# Designing a minibinder against a LysR-family regulator

The target is a LysR-family transcriptional regulator from Pseudomonadota, possibly a single domain of it: MPRLAGFHERHPGLEVRVVSALSPLTAAPEPFDVAIQTTGRAAGSARLAFTASDEIFPVAAPGLVPSRALPLPAAGLARYPLLSHRVLPQDWMDWPGWFEAVGHPMPKRARITGFDSFPLVLQAAVAGQGIALGWRNTVSGLIADGKLLRLCDEAVFRPTEISVFRGARRGNHAETDALLSWLREELTERPTG

The starting design is a 63-residue minibinder: MRLEAVLAEDGDFAAIRFARPDDDGPTISAEELLEVLAAFFGVPPTPRARRRLEEIFERFAES

Structure prediction before any mutation:
């Protein structure tokens, strides 16, 4: 969780409660007013307010792939260790799914290293251990900080990858509407310009 | 307005709720909420996004 640790250093008085990956929206410990979830987690009976897009592309630490080889064609990815988030059931985009979506056969000799959490995959990628699949919304900060690079021109666009939910709590309807409207604008409706 | 944010360890889920007056949990400012959303969900931390979120917090500050 490199981004979370840096966030805490800038905001020492802020405590964001971190729950395990086994605490999905349907098992949230307290009622909520707004929830945000990416594809691959159970939604239960929560009321969907809107969805937003994301895209998925290969990323790695600077120097893993020589600069002169960038952008790397999809066929070239198998020359490097591929890092994977192992999920049961496999609800997250994985390497076979990514290759299929970009229209390229999965390389038969790909070396895949599995991890039990996505933060561990990103940590290994930042350490130069291989190529990971990055969601734009998750990796954009690491790219801006120079810790990861986008390797390929190919990406998988997911128009509904992010789901935003309204909770059932009473008494905060106007506040919840304002926050949801703001989130919708920032995630889906930003003006070009 | 006071908010509480709960994040999944993987960063793929957040639940946000308005804190009750007697809650002993942490609360966040508009700037802090924007930084959480920018860090984990790709909300751009632009001056416009910040100003509009601050207006929401100010509008409901005495709720």
């Amino acid at each position: 969780m490199p981004r979370l640790a840096g966030f805490h250093e800038r905001h020492p008085g802020l405590e964001v409660r971190v729950v395990s990956a086994l605490s999905p929206l349907t098992a949230a410990p307290e009622p909520f007013d707004v929830a945000i979830q990416t594809t691959g987690r159970a939604a239960g009976s929560a009321r969907l307010a809107f969805t937003a897009s994301d895209e998925i592309f290969p990323v790695a630490a600077p120097g893993l792939v020589p600069s002169r080889a960038l952008p790397l064609p999809a066929a070239g990815l198998a020359r490097y260790p591929l890092l994977s988030h192992r999920v049961l059931p496999q609800d997250w985009m994985d390497w076979p799914g990514w290759f299929e979506a970009v229209g390229h056969p999965m390389p038969k000799r790909a070396r895949i290293t599995g991890f039990d959490s996505f933060p561990l995959v990103l940590q290994a990628a930042v350490a130069g251990q291989g190529i990971a699949l990055g969601w734009r919304n998750t990796v954009s900060g690491l790219i801006a900080d120079g810790k990861l690079l986008r390797l390929c021109d190919e990406a998988v666009f997911r128009p509904t990858e992010i789901s935003v939910f309204r909770g059932a709590r009473r008494g905060n309807h106007a506040e919840t509407d304002a926050l949801l409207s703001w989130l919708r604008e920032e995630l889906t409706e930003r003006p070009t310009g | 307005m006071r908010l509480e944010a709960v994040l999944a360890e993987d960063g793929d889920f957040a639940a946000i709720r308005f804190a009750r007056p007697d809650d002993d949990g942490p609360t966040i400012s508009a700037e802090e909420l924007l930084e959480v959303l920018a860090a984990f969900f790709g909300v751009p931390p632009t001056p416009r996004a910040r100003r509009r979120l601050e207006e929401i917090f100010e509008r409901f500050a005495e709720s």

The binder's first strand lies along target residues V16 and R17, and its second follows target D33 to I36. Its helices cover a largely nonpolar patch that includes target F7 and W182. All structures and binding effects here come from computer modelling, not experiment. Each candidate is compared with the parent sequence, the best design up to that point.

## A14L

Binder A14, in the second strand, makes a backbone hydrogen bond with target I36. Does a larger side chain help?

The candidate is predicted to bind better and becomes the parent sequence. L14 keeps that bond without adding contacts, while the backbone of binder D12 gains a hydrogen bond to target Q37. Leucine suits strands better than alanine and may steady this one.

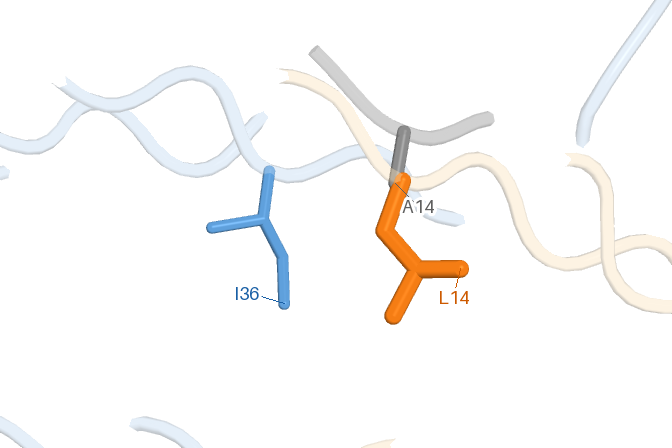
A14L beside target I36, with the old side chain gray, the new one orange and target residues blue. Each close-up shows one of several predicted models, with close polar atoms joined by dashes; the text counts only contacts that most of the models share.

## E9D

Binder E9, in the loop between the strands, touches target V18 and pairs with the backbone of V19. What does a shorter acid do?

Predicted binding is about the same, so the parent sequence stays. D9 keeps the pairing and trades target V18 for V19 and S20, apparently an even exchange.

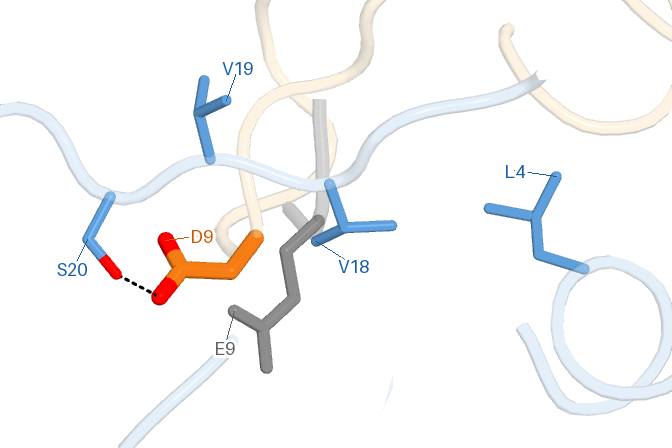
E9D with target L4, V18, V19 and S20.

## I16E + R59E

Binder I16 pairs with the backbone of target D33 and V34 and rests on L179. Binder R59, in the second helix, has no lasting contact. Can both become acids?

This candidate is predicted to bind far worse and is dropped. No reliable bound structure emerges. Burying a charge against target L179 is a plausible cause, though R59E may contribute.

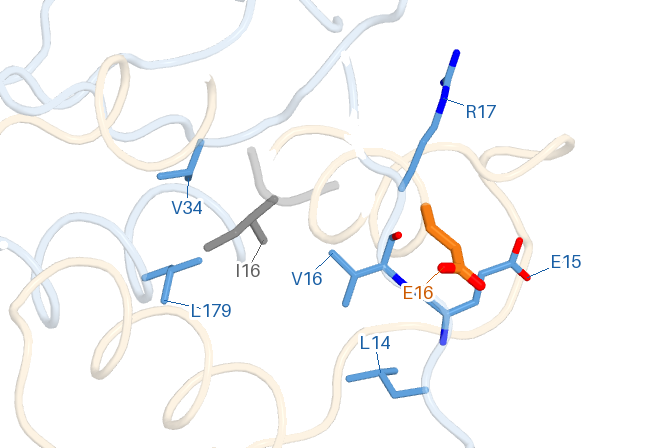
I16E, overlaid on the earlier pose, with target V16, V34 and L179.

## P44E

Binder P44, in the loop between the helices, makes no consistent contact in the parent sequence. Does a charge here matter?

With glutamate, the design is predicted to bind better, and the replacement is carried forward. E44 forms a salt bridge with target R3, which probably explains the gain.

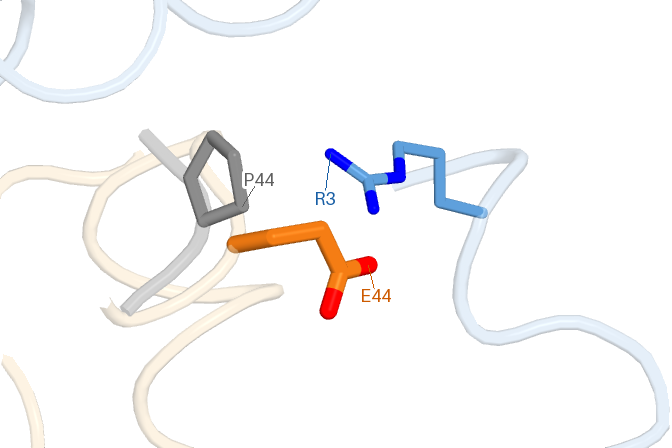
P44E near target R3, with the old binder overlaid on the new pose.

## A15S + E32Y

Binder A15, in the second strand, touches target F32, and binder E32, in the first helix, touches target H11. How do serine and tyrosine fare?

The pair is predicted to bind worse and is set aside. Both contacts survive and Y32 also reaches target L14, but the binder's first strand loses backbone bonds to target E15. That loss may outweigh the added packing.

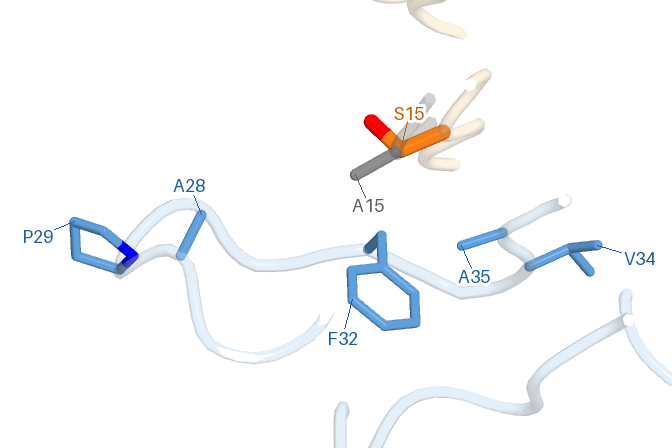
A15S with target F32, V34 and A35.

## D10S + L14R

Binder loop residue D10 only grazes the target, near W92 and F118, while binder L14 pairs with target I36. What follows from a small polar residue and a long cation?

The candidate is predicted to bind far worse and is discarded. The binder shifts: R14 pairs with target T38, binder I16 takes over target I36, and S10 bonds to target A21. The strand seems to have slipped out of register, though neither replacement can be blamed alone.

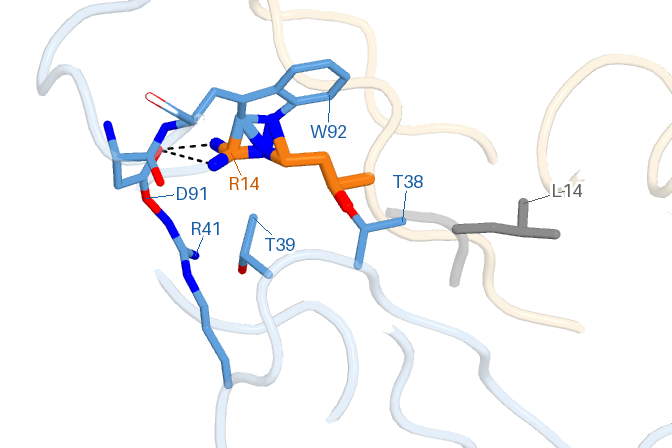
L14R near target T38, R41 and W92, with the old binder overlaid on the new pose.

## E4H + V36I

Binder E4, in the first strand, lies against the like-charged target E15. Binder V36, in the first helix, touches target L14. What do histidine and isoleucine change?

Together they are predicted to bind better, and both enter the parent sequence. H4 has no persistent contact, and binder I36 touches target F7 as well as L14. Relief of repulsion, fuller nonpolar packing or both could be responsible.

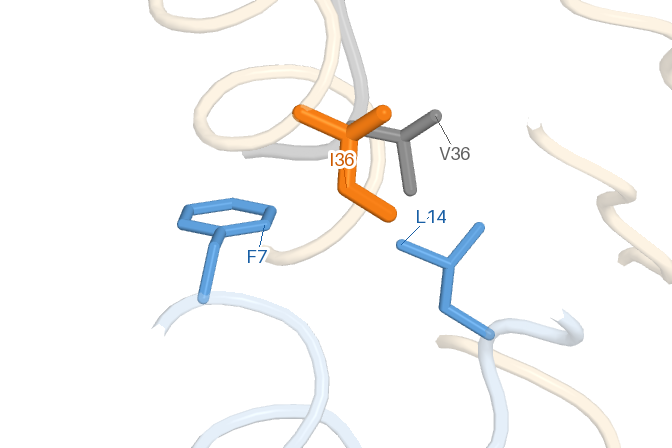
V36I with target F7 and L14, the old binder overlaid on the new pose.

## D12T

Binder loop residue D12 hydrogen-bonds to target Q37 and T38, touches W92 and forms a salt bridge with R41. Is its charge needed?

The prediction hardly moves, and D12 stays. T12 loses the salt bridge but keeps the hydrogen bonds and adds contact with target T39, suggesting the charge is dispensable.

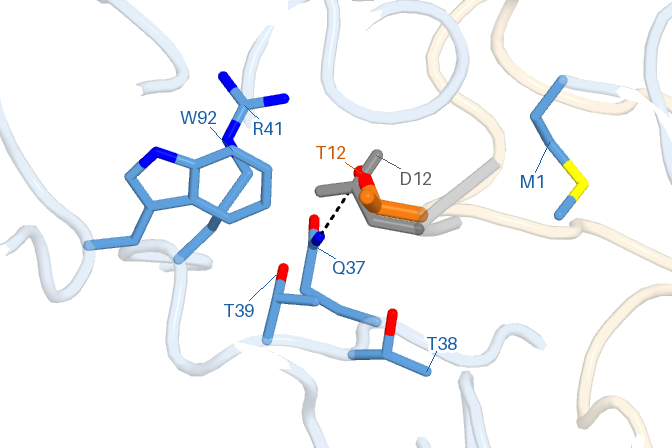
D12T with target Q37, T38, T39, R41 and W92.

## M1Y + L14I

Binder M1 brushes target E175, and binder L14 pairs with target I36. What do an aromatic terminus and a beta-branched strand residue bring?

This combination is predicted to bind worse and is not kept. Y1 hydrogen-bonds to target E175 and I14 packs against target I36, but binder D12 loses hydrogen bonds to target Q37 and T38, perhaps the greater cost.

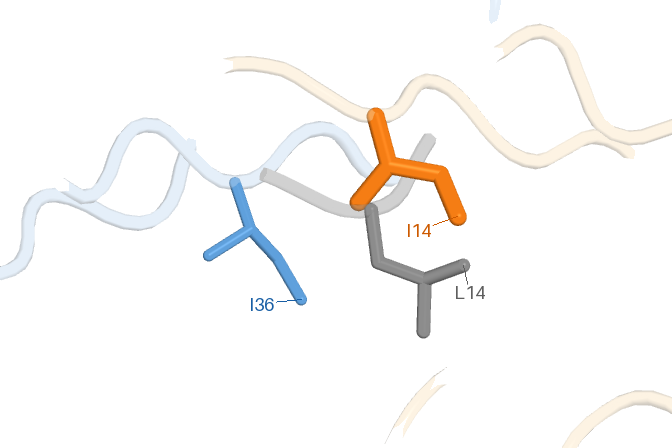
L14I beside target I36.

## E9M

Binder E9 now pairs with the backbone of target R17 and touches V18. Would a nonpolar side chain suit it?

Methionine is predicted to bind worse, so E9 remains. M9 makes the same contacts, leaving no local explanation. Binder D12 again loses its bonds to target Q37, so the effect may spread through the loop.

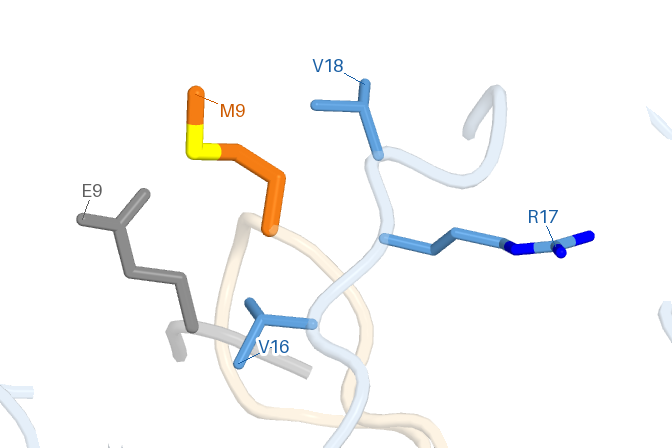
E9M with target V16, R17 and V18.

## I16F

Binder I16 pairs with target D33 and V34 and rests on L179. Is there room for a ring?

The candidate is predicted to bind worse and is left behind. F16 keeps the pairing but touches target V34 instead of L179, and binder F18 also loses L179. The ring probably fits this space less well.

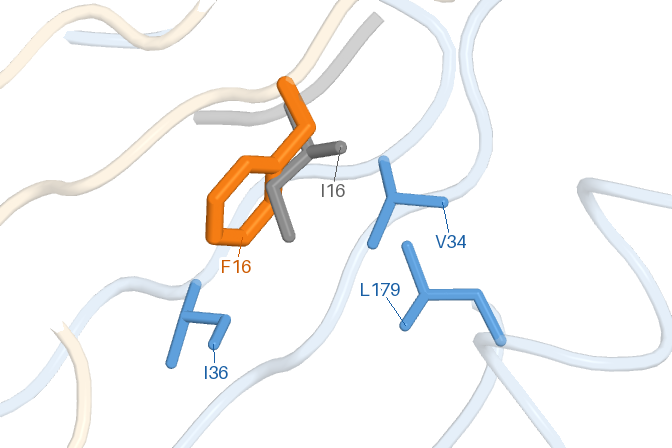
I16F with target V34, I36 and L179.

## F13Y + F18T

In the second strand, binder F13 sits among target L25, T26, A35, I36 and Q37. Binder F18 lies against target D33, N172, E175, T176 and L179. Can more polar residues serve?

They are predicted to bind worse, and both phenylalanines stay. Y13 retains only target L25 and A35. T18 hydrogen-bonds to target D33 and N172 but loses T176 and L179. Reduced packing at either position could be the reason.

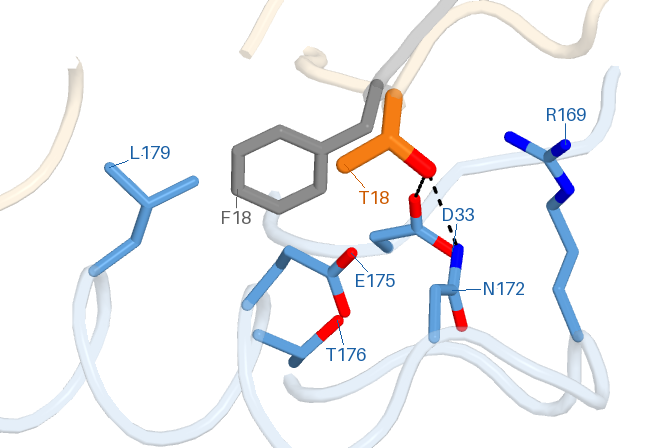
F18T with target D33, N172, E175, T176 and L179.

## E9D

Binder E9 pairs with target R17 and touches V18, a different arrangement from when aspartate was first tried. Does the answer change?

Again there is little predicted difference, and the parent sequence stands. D9 keeps those contacts and adds hydrogen bonds to target R3 and V19. Either acid appears acceptable.

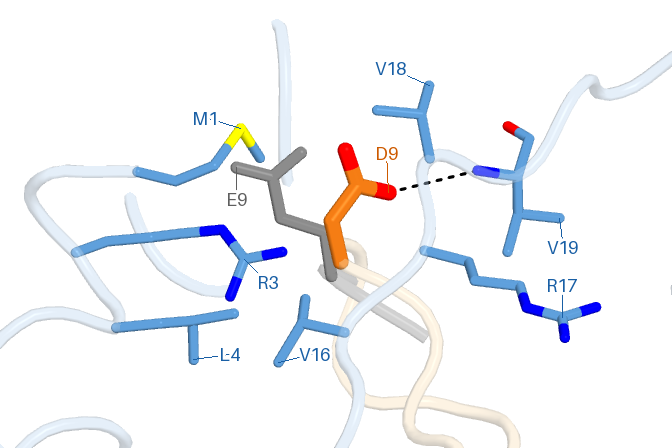
E9D with target R3, R17, V18 and V19.

## D12L + I36V

Binder D12 engages target Q37, T38, R41 and W92, while binder I36 touches target F7 and L14. What happens with leucine in the loop and valine restored?

Predicted binding is essentially unchanged, so neither is adopted. L12 gives up the side-chain bond and salt bridge but keeps its backbone bonds to target Q37 and T38. V36 reaches both of isoleucine's partners. Unless the replacements offset each other, both positions have some latitude.

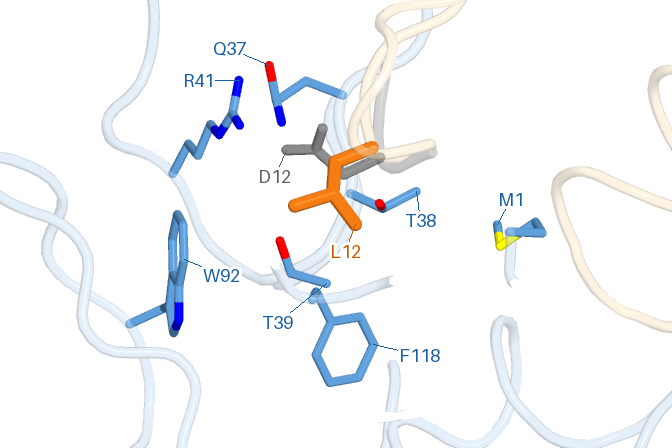
D12L with target Q37, T38, T39, R41 and W92.

## D12E + T27H

Binder D12 bonds to target Q37, T38 and R41, and binder loop residue T27 skims target G13. How do a longer acid and a histidine compare?

The candidate is predicted to bind worse and is passed over. H27 remains peripheral. E12 still pairs with target T38 but loses Q37 and R41. Since threonine and leucine managed without R41, losing Q37 is the likelier cause, although T27H is not excluded.

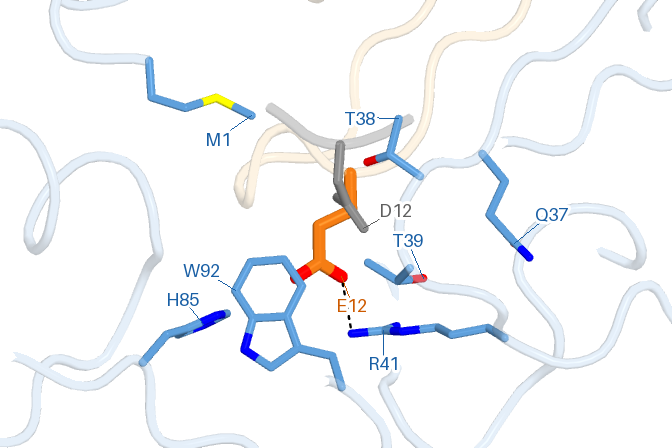
D12E with target Q37, T38, T39, R41 and W92.

## E35Q + G42E

Binder E35, in the first helix, touches target F7 and hydrogen-bonds to H11. Binder G42, just beyond that helix, makes backbone bonds to target S140 and G141. What does moving the charge do?

The result is predicted to bind worse, leaving the parent sequence in place. Q35 keeps target H11 but loses F7. E42 forms a salt bridge with target R3 but forfeits the backbone bonds, which may need glycine's flexibility. Binder D12 also loses bonds to target Q37 and T38.

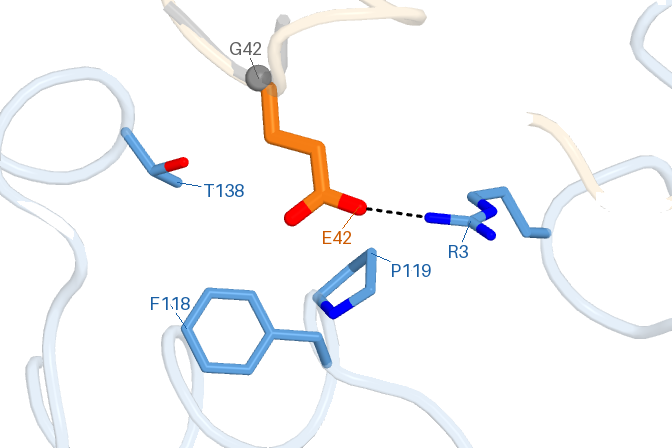
G42E near target R3, F118, P119 and T138, with the old binder overlaid on the new pose.

## What this target wants

The best design carries E4H + A14L + V36I + P44E and is predicted to bind far better than the start: MRLHAVLAEDGDFLAIRFARPDDDGPTISAEELLEILAAFFGVEPTPRARRRLEEIFERFAES

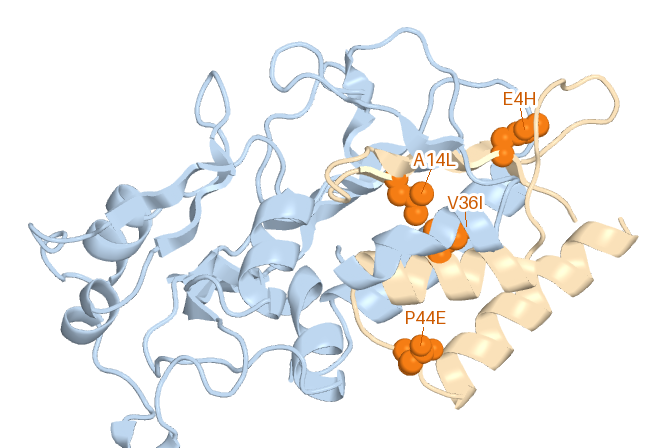
The final complex, target pale blue and binder pale orange, with side chains that differ from the start as orange spheres.

The predictions favor binder strands paired in register with target E15 to R17 and D33 to T38. They favor leucine over alanine at binder position 14, isoleucine at 16 against target L179, and, on evidence from paired replacements, phenylalanines at 13 and 18 and glycine at 42. Position 12 accepts several side chains, apparently provided its backbone still bonds to target Q37 and T38.

Acids are favored at binder position 9 and at 44, opposite target R3. Valine or isoleucine at 36 covers target F7 and L14, and removing the acid at 4, beside target E15, may help. Binder L37, L53 and I56 supply nonpolar packing on target W182, though they were never varied.

The predictions argue against a ring or, less certainly, a charge at binder position 16, methionine at 9, and new side-chain contacts gained at the expense of backbone hydrogen bonds.